# Mutations in a minibinder against a putative transcriptional regulator

The target is a putative transcriptional regulatory protein from Eubacteriales, and the sequence used may be a single domain of it.

Target sequence: MFSEYQRVNGIFHGMYLLALKQEDLKMAHLLVDKQVELVKCFEMGKYYEAASRLELAKIEKEEDQVIALMKEMLAGVSLINSFYESPLYRHMEFKKPGEKFFEELRKNLLKCFRDEETYGFLKSRLEEIQ

The site is largely helical, with hydrophobic residues such as Phe2, Leu17, Tyr48, Phe101 and Leu105 among polar and charged ones, and it includes a loop spanning Glu93 to Gly98. The binder has 93 residues.

Starting binder: MSELEKIAKEIKKILNEAIEKGKDIEDIGILLLKMKDEYGDLAFNIFHILAIYGMKDPKTEEEKEKYKKKLKELVDEIIDMALKEALLKEAIN

Modelled complex:
């Protein structure tokens, strides 16, 4: 199941990268929407939905959207693998991570979100991110 | 060999050594997060693919050796997927 998800997501993401290089923003937005639809179809959760939208929002410097997406990802850290509770996956056995795993992920995300080169355009608004 | 392929090879070596020492999939995930500073986005992308997968805990010594083998195979497959995507991104630029 997840290998098919990764293959299809990879196709959409590859087409998205090509659309960006060609400066076709309409196609880039369509392909981001398709990646989000795929995440929803597999019930992967809000962390992955937000992660799928973040890069294009950053490229377009959509400050409100970037801040909202960052908040969704941080709120979704402890739920990154809660999709295991979905009926779609009741036939699978999963090892659930411990608290240290989520702590390291949250710390890493905050470090990434506070990178001046990448997100400096947000200026003092980064204080909204916890 | 490209720089990304060299990085992927080094990540694979580090993860395989950790698996031989008895580290499990959770430990591998944490190690990948810490490797982001040195090895960049490739390590972070490998982490995200790994976070989707899970394996049963071994219950016997035979299952422990089988688990190590399966974990190494999983890590190899995930690194190959992440590397393929990174090379595609590089080629498009």
């Amino acid at each position: 199941m997840f290998s098919e998800y990764q293959r299809v997501n990879g196709i959409f993401h590859g087409m998205y990268l090509l659309a960006l290089k060609q400066e076709d923003l309409k196609m880039a937005h369509l392909l981001v929407d398709k990646q989000v639809e795929l995440v929803k179809c597999f019930e992967m959760g809000k962390y992955y939905e937000a992660a799928s939208r973040l890069e294009l929002a950053k490229i377009e410097k959509e400050e409100d959207q970037v801040i909202a997406l960052m908040k969704e990802m941080l709120a979704g850290v402890s739920l990154i693998n809660s999709f295991y509770e979905s009926p779609l996956y009741r036939h699978m056995e999963f090892k659930k991570p411990g608290e240290k795993f989520f702590e390291e992920l949250r710390k890493n995300l905050l470090k990434c979100f506070r990178d001046e080169e990448t997100y400096g355009f947000l200026k003092s608004r980064l204080e909204e991110i916890q | 060999m490209s720089e990304l392929e060299k990085i992927a090879k080094e990540i694979k070596k580090i993860l395989n050594e950790a698996i031989e020492k008895g580290k499990d999939i959770e430990d591998i995930g944490i190690l990948l997060l810490k490797m982001k500073d040195e090895y960049g986005d490739l390590a972070f992308n490998i982490f995200h693919i790994l976070a989707i997968y899970g394996m049963k805990d071994p219950k016997t010594e035979e299952e422990k050796e089988k688990y190590k083998k399966k974990l190494k195979e999983l890590v190899d497959e995930i690194i190959d997927m992440a590397l393929k995507e990174a090379l595609l991104k590089e080629a498009i630029n």

All structures and outcomes here are computed predictions, with no affinity measurements behind them. Every mutation is in the binder, and each mutant is compared with the reference, the best design up to that point.

## Lys56Tyr + Glu85Asn

Lys56, in a loop, forms a salt bridge with target Glu93, while Glu85 in helix 4 rests against target His13. Computed binding is essentially unchanged, and the starting design remains the reference. Tyr56 still lies against Glu93 without the charge pairing, and Asn85 has no stable partner. New contact between binder Ile92 and target Leu18 may offset these losses.

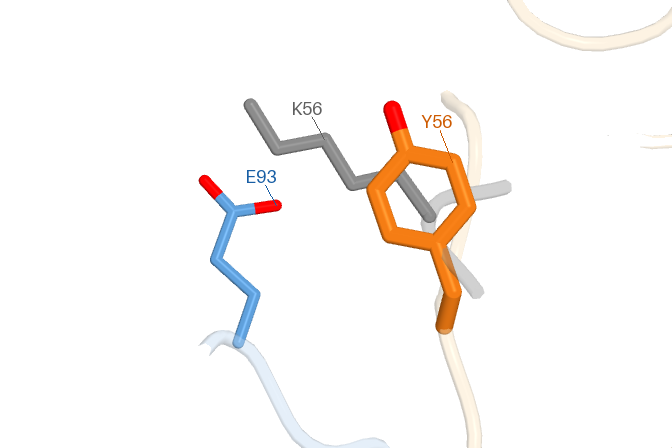
Lys56Tyr beside target Glu93, with the old side chain gray, the new one orange and target residues blue. Only one of the repeated predictions is pictured each time, with dashes for its possible hydrogen bonds; some don't hold up in repeat predictions, and the text doesn't count them.

## Ile52His

Ile52 in helix 3 sits among target Phe2, Met44 and Tyr48. The predicted effect is neutral, and isoleucine stays. Histidine retains Met44 and Tyr48, exchanges Phe2 for Tyr5 and hydrogen-bonds to target Gln6, suggesting an even trade of nonpolar for polar contact.

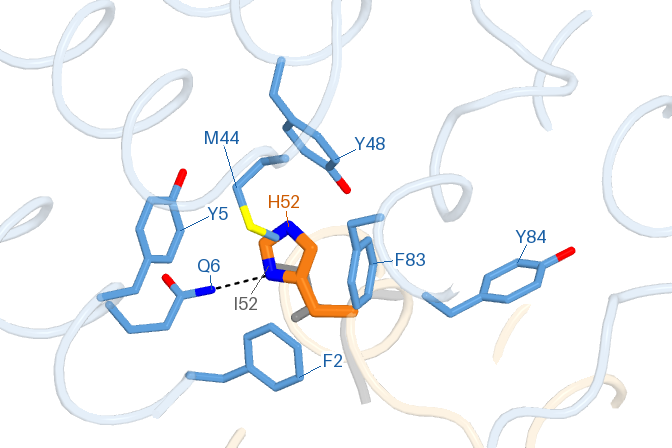
Ile52His with target Phe2, Tyr5, Gln6, Met44 and Tyr48.

## Ile30Asn

Ile30 in helix 2 lies against target Lys100, Phe101 and Glu104. The mutant comes out far behind in the prediction and is dropped. No reliable binding arrangement emerges, so its contacts cannot be read. A small amide is probably a poor cover for an aromatic ring and the aliphatic stems of its charged neighbors.

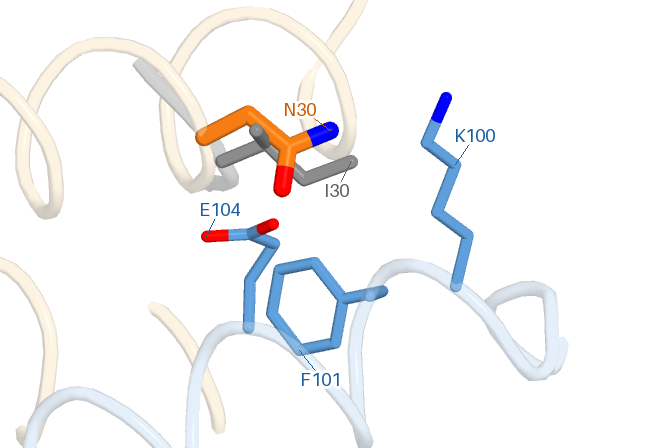
Ile30Asn with target Lys100, Phe101 and Glu104.

## Ile92Leu

Near the end of helix 4, Ile92 touches target Leu17 and Lys21, with a backbone hydrogen bond to the latter. Computed binding goes up sharply, and the mutant becomes the reference. Leu92 keeps Leu17 and the hydrogen bond and reaches target Leu18, while binder Leu88 now also meets Leu17. Leucine branches farther from the backbone and favors helices, which may seat this end better, although a few contacts elsewhere are lost.

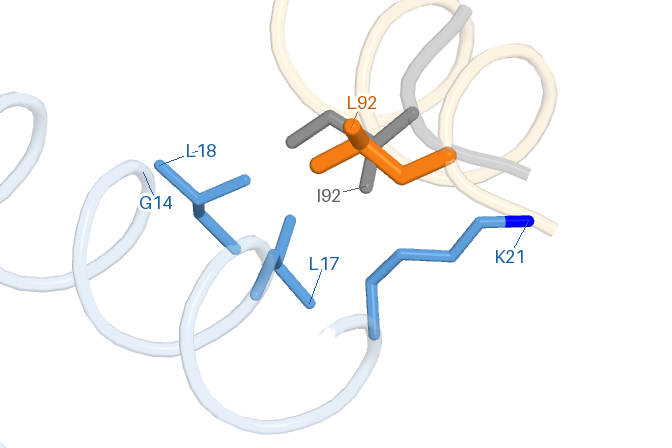
Ile92Leu with target Gly14, Leu17, Leu18 and Lys21.

## Ile49Met

In this reference, Ile49 of helix 3 only grazes target Gln6. The mutation is computed to be favorable and is carried forward. Met49 lies against Gln6 and makes a backbone hydrogen bond to it, and new hydrogen bonds join the backbones of binder Ala51 and Gly54 to target Asn81 and Lys95, respectively. The flexible, unbranched side chain plausibly lets this segment settle closer.

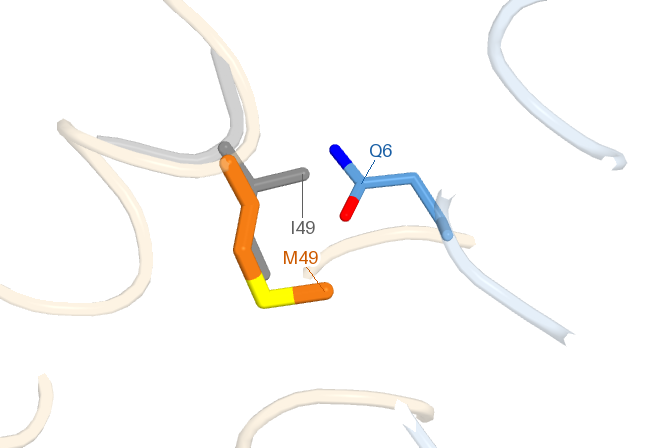
Ile49Met beside target Gln6.

## Lys34Pro

Lys34 in helix 2 touches target Glu104 and sits near the like charge of target Lys100. The predicted effect is strongly negative, so the reference stands. Pro34 just brushes target Asn108, and the binder shifts, losing the salt bridge from its Asp37 to target Lys111 and the hydrogen bond from its His48 to target Tyr47. Proline can distort a helix, which may contribute in this sequence.

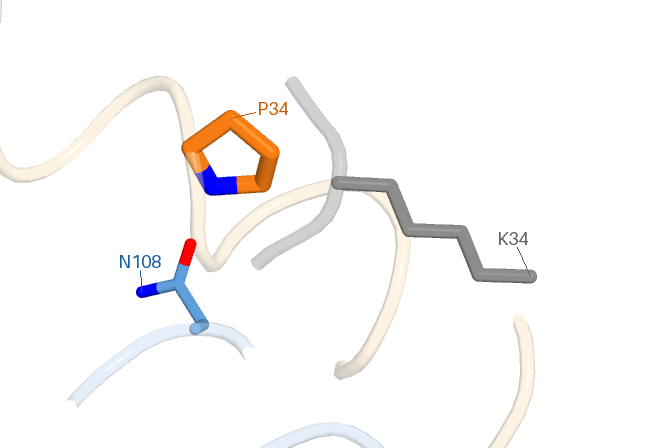
Lys34Pro near target Asn108, with the old binder superimposed on the new pose.

## Phe44Tyr + Phe47Pro

In helix 3, Phe44 lightly touches target Asn108 and Leu109, and Phe47 lies against target Phe101 and Leu105. The pair is expected to reduce affinity greatly and is discarded. Neither new residue holds a stable target contact. Losing a large hydrophobic ring and placing proline in a helix are plausible causes, but the tyrosine's share cannot be separated.

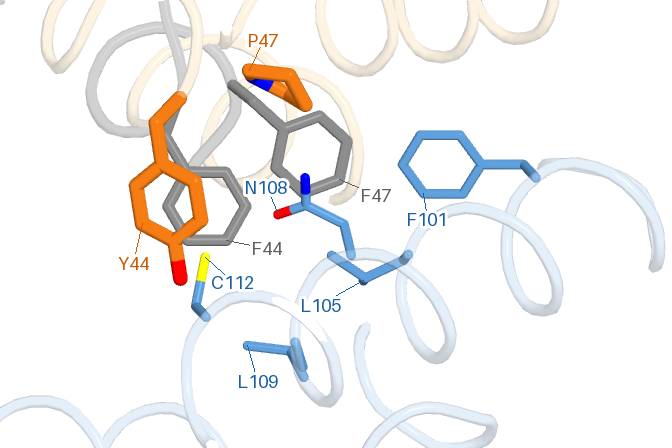
Phe44Tyr and Phe47Pro with target Phe101, Leu105, Asn108, Leu109 and Cys112.

## Met49His

Met49 rests on target Gln6 and hydrogen-bonds to it through the backbone. Computed binding goes down, and methionine is retained. Histidine keeps the backbone bond and adds a side-chain hydrogen bond to Gln6, but loses the packing. Close fit seems to matter more here than an extra polar interaction.

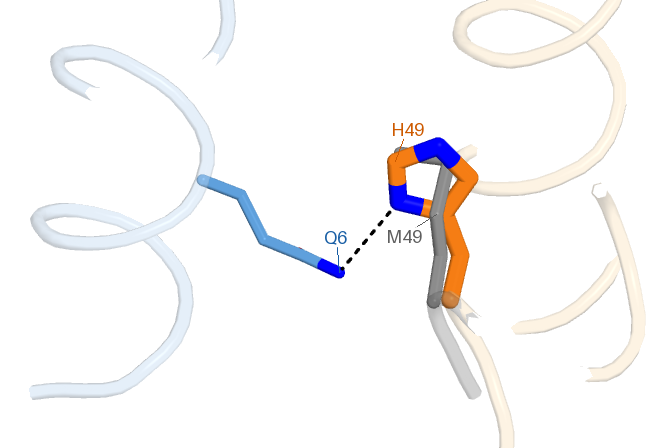
Met49His beside target Gln6.

## Leu33Gln + Glu85Asp

Leu33 in helix 2 contacts target Glu104, Leu105 and Asn108, while Glu85 now both touches and hydrogen-bonds to target His13. This mutant falls well behind in the prediction and is set aside. Gln33 hydrogen-bonds to Asn108 and the Leu105 backbone, and the shorter Asp85 keeps only its hydrogen bond. The cost of burying an amide beside a leucine may outweigh the new bonds, though either mutation could be responsible.

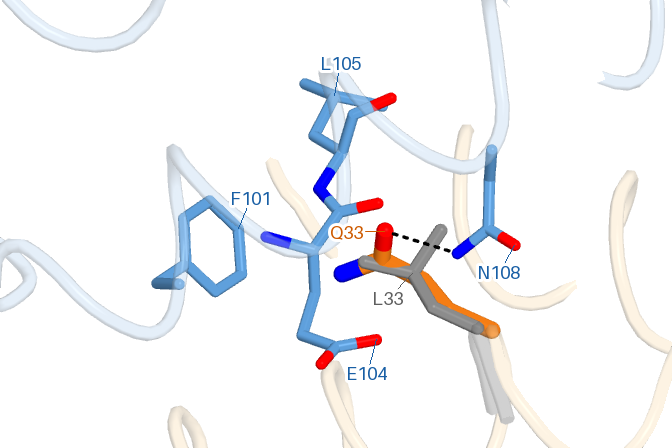
Leu33Gln with target Phe101, Glu104, Leu105 and Asn108.

## Asp24Glu + Phe47Leu

Loop residue Asp24 forms a salt bridge with target Lys95, and Phe47 spans target Phe101 and Leu105. The combination is computed to be highly unfavorable and is not kept. Glu24 preserves the salt bridge, whereas Leu47 reaches only Phe101. An underfilled hydrophobic patch is a reasonable explanation, although neither change is tested alone.

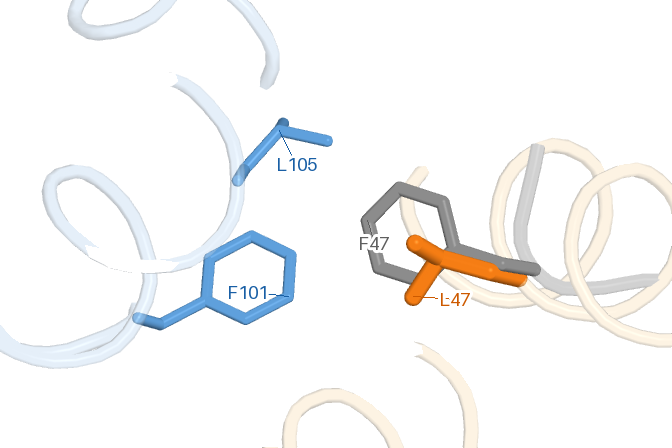
Phe47Leu with target Phe101 and Leu105.

## Glu26Trp + Lys56Met

Glu26 in helix 2 touches target Lys95, Pro97 and Phe101, forming a salt bridge with Lys95 and a hydrogen bond to the Gly98 backbone. Lys56 pairs with target Glu93 and touches Phe94. Computed binding drops steeply, leaving the reference in place. Trp26 spreads onto target Tyr84 and Lys96 and bonds to the Lys95 backbone, while Met56 scarcely reaches Glu93. The added surface apparently cannot replace the lost salt bridges and Gly98 bond.

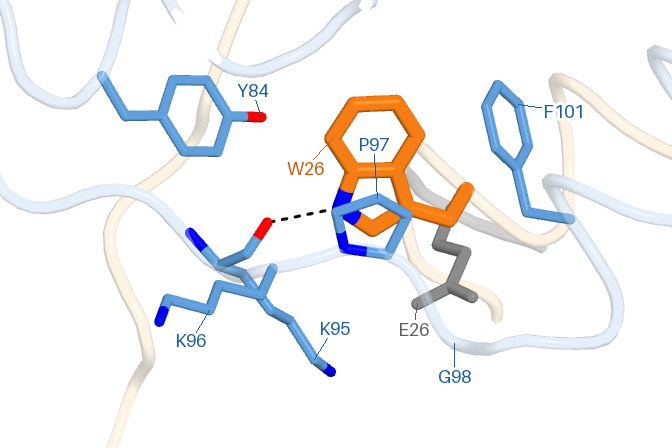
Glu26Trp with target Tyr84, Lys95, Pro97, Gly98 and Phe101.

## Ile7Lys + Lys34Pro

Ile7 in helix 1 has no persistent target contact, and Lys34 still lies by target Lys100 and Glu104. The mutant comes out ahead in the prediction and becomes the reference. Lys7 also stays off the target, and Pro34 again brushes Asn108. Binder Ile30 gains contact with target Glu104, and binder Lys36 with target Cys112. Relief of repulsion from Lys100 may help, but the same proline alone was strongly unfavorable in the prediction. The contacts do not explain how Lys7 reverses that result.

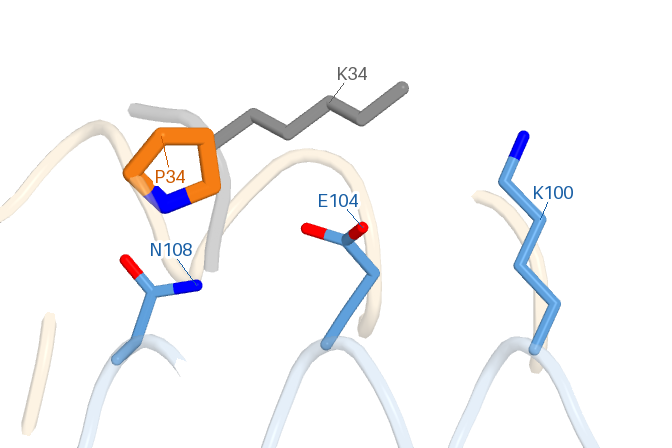
Lys34Pro with target Lys100, Glu104 and Asn108.

## Ile30Gln

Ile30 covers target Lys100, Phe101 and Glu104. The mutation is expected to reduce affinity substantially and is rejected. Gln30 touches only Phe101, and nearby binder Glu26 loses its salt bridge to target Lys95. As with asparagine, a polar side chain appears ill suited to this patch.

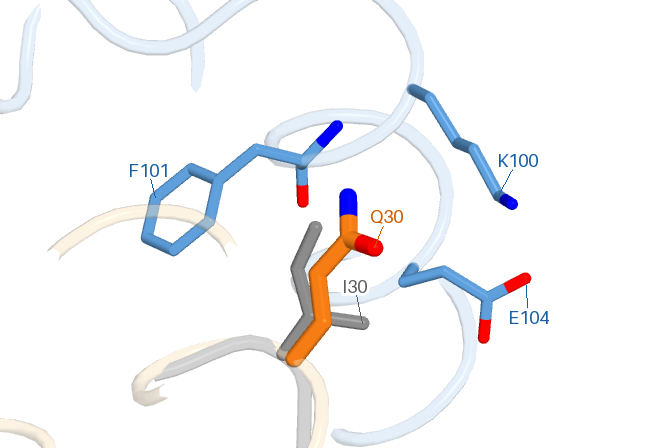
Ile30Gln with target Lys100, Phe101 and Glu104.

## Lys56Leu

Lys56 contacts target Glu93 and Phe94, with a salt bridge to the former. The predicted effect is large and negative, so lysine stays. Leu56 touches only Phe94, and backbone hydrogen bonds from binder Ile52 to target Tyr84 and from binder Gly54 to target Lys95 disappear. Tyrosine was tolerated in an earlier double mutant without the salt bridge, so keeping contact with Glu93 may matter more than charge alone.

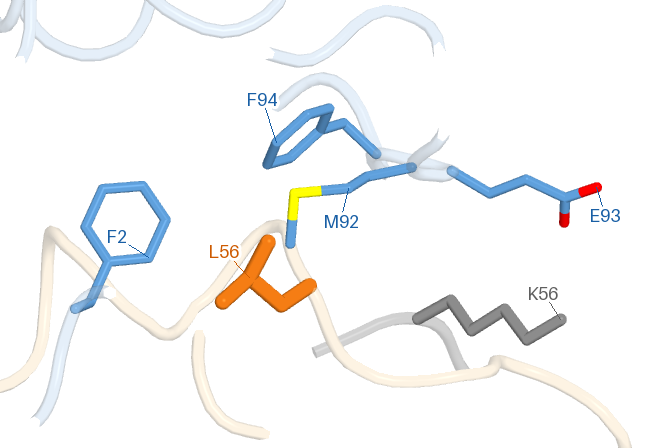
Lys56Leu with target Phe2, Met92, Glu93 and Phe94, the old binder overlaid on the new pose.

## Tyr53Phe

Tyr53 in helix 3 lies against target Phe2. Computed binding goes down, and the reference is unchanged. Phe53 keeps that contact, but binder Glu26 loses target Lys95 and binder Ile52 loses its backbone bond to target Tyr84. The missing hydroxyl had no evident target partner, so its role is unclear.

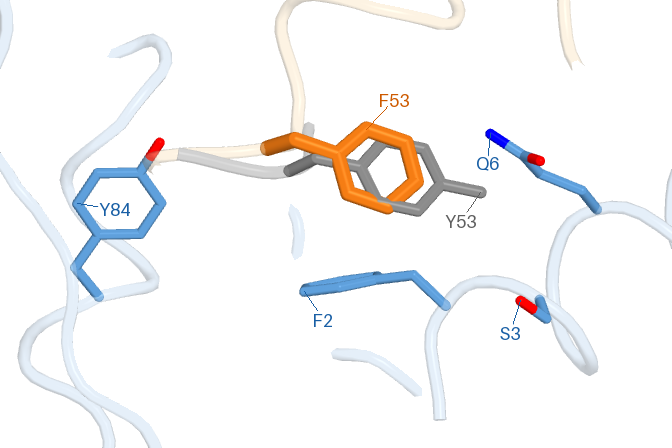
Tyr53Phe with target Phe2, Ser3, Gln6 and Tyr84.

## Glu26Val + Lys56Met

Glu26 holds target Lys95 and the Gly98 backbone, while Lys56 pairs with target Glu93. The mutant lands far behind in the prediction and is not adopted. Val26 still touches target Lys95, Pro97 and Phe101 but makes neither polar bond, and Met56 again hardly reaches Glu93. Lost polar pairing is a likely cause, but both Glu26 replacements include Lys56Met, so their own cost is unknown.

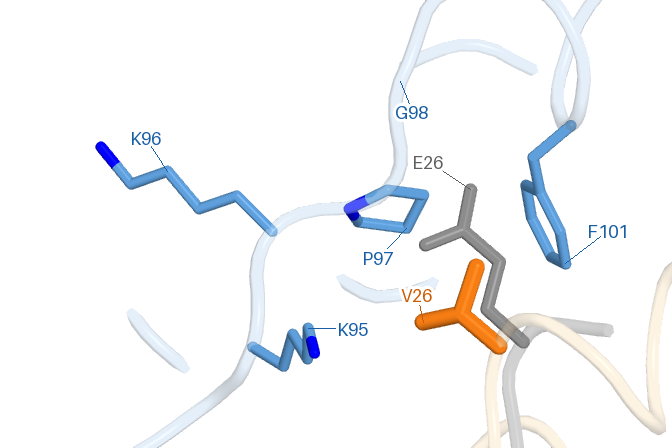
Glu26Val with target Lys95, Pro97, Gly98 and Phe101.

## Met55Leu

Loop residue Met55 makes only glancing contact with target Lys95. Computed binding holds level, and methionine stays. Leu55 is equally peripheral, which probably explains the tolerance.

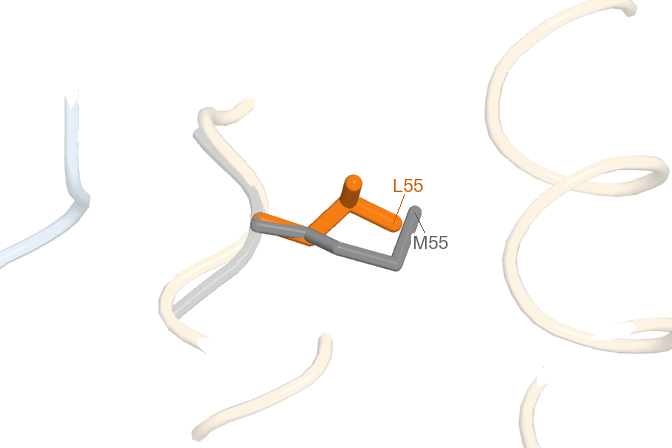
Met55Leu, with no target residue near enough to be drawn.

## Ile30Asp + Tyr53Trp

Ile30 sits on target Lys100, Phe101 and Glu104, and Tyr53 on target Phe2. The pair is computed to be very unfavorable and is dropped. The model finds no dependable arrangement for the complex. Aspartate would place a charge against Phe101 and near the like-charged Glu104, consistent with the other polar replacements here, although the bulkier tryptophan may also contribute.

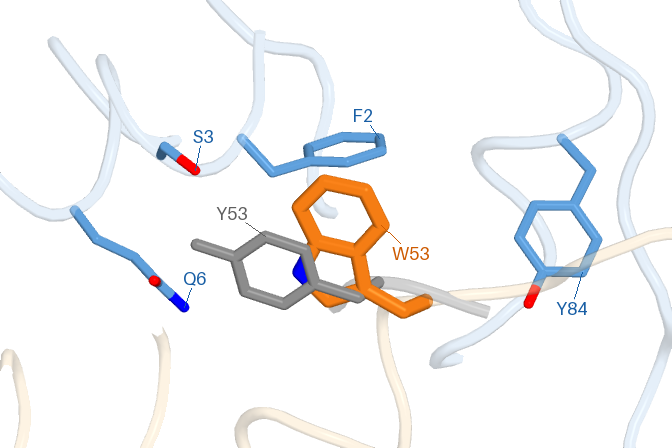
Tyr53Trp with target Phe2, Ser3, Gln6 and Tyr84.

## The best design

The best design carries Ile7Lys + Lys34Pro + Ile49Met + Ile92Leu. It comes out far ahead of the start in the prediction, with a confidently modelled interface.

Final binder: MSELEKKAKEIKKILNEAIEKGKDIEDIGILLLPMKDEYGDLAFNIFHMLAIYGMKDPKTEEEKEKYKKKLKELVDEIIDMALKEALLKEALN

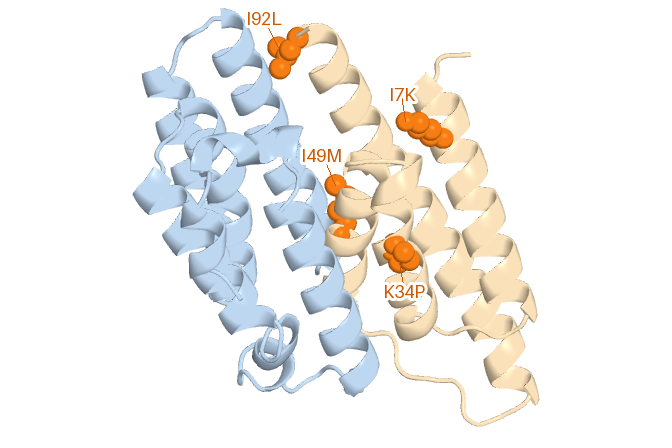
The final complex, with the target pale blue, the binder pale orange and side chains that differ from the start as orange spheres.

## What the target wants from a binder

The predictions favor hydrophobic side chains around target Phe101 and Leu105: binder Ile30 most clearly, and Leu33 and Phe47 on the evidence of double mutants. They also favor binder Leu92 against target Leu17, Met49 against target Gln6 and Tyr53 against target Phe2. Along the target loop, the preferred binder residues are Asp24, Glu26 and Asp57 around Lys95, and a side chain at position 56, such as lysine, that reaches Glu93. Binder positions 52 and 55 tolerate the replacements tried.

The predictions argue against polar residues at binder position 30, smaller residues at 47, aliphatic replacements at 56, and giving up packing for an extra hydrogen bond. Helical prolines call for caution, since Pro34 is computed to be favorable only alongside Lys7.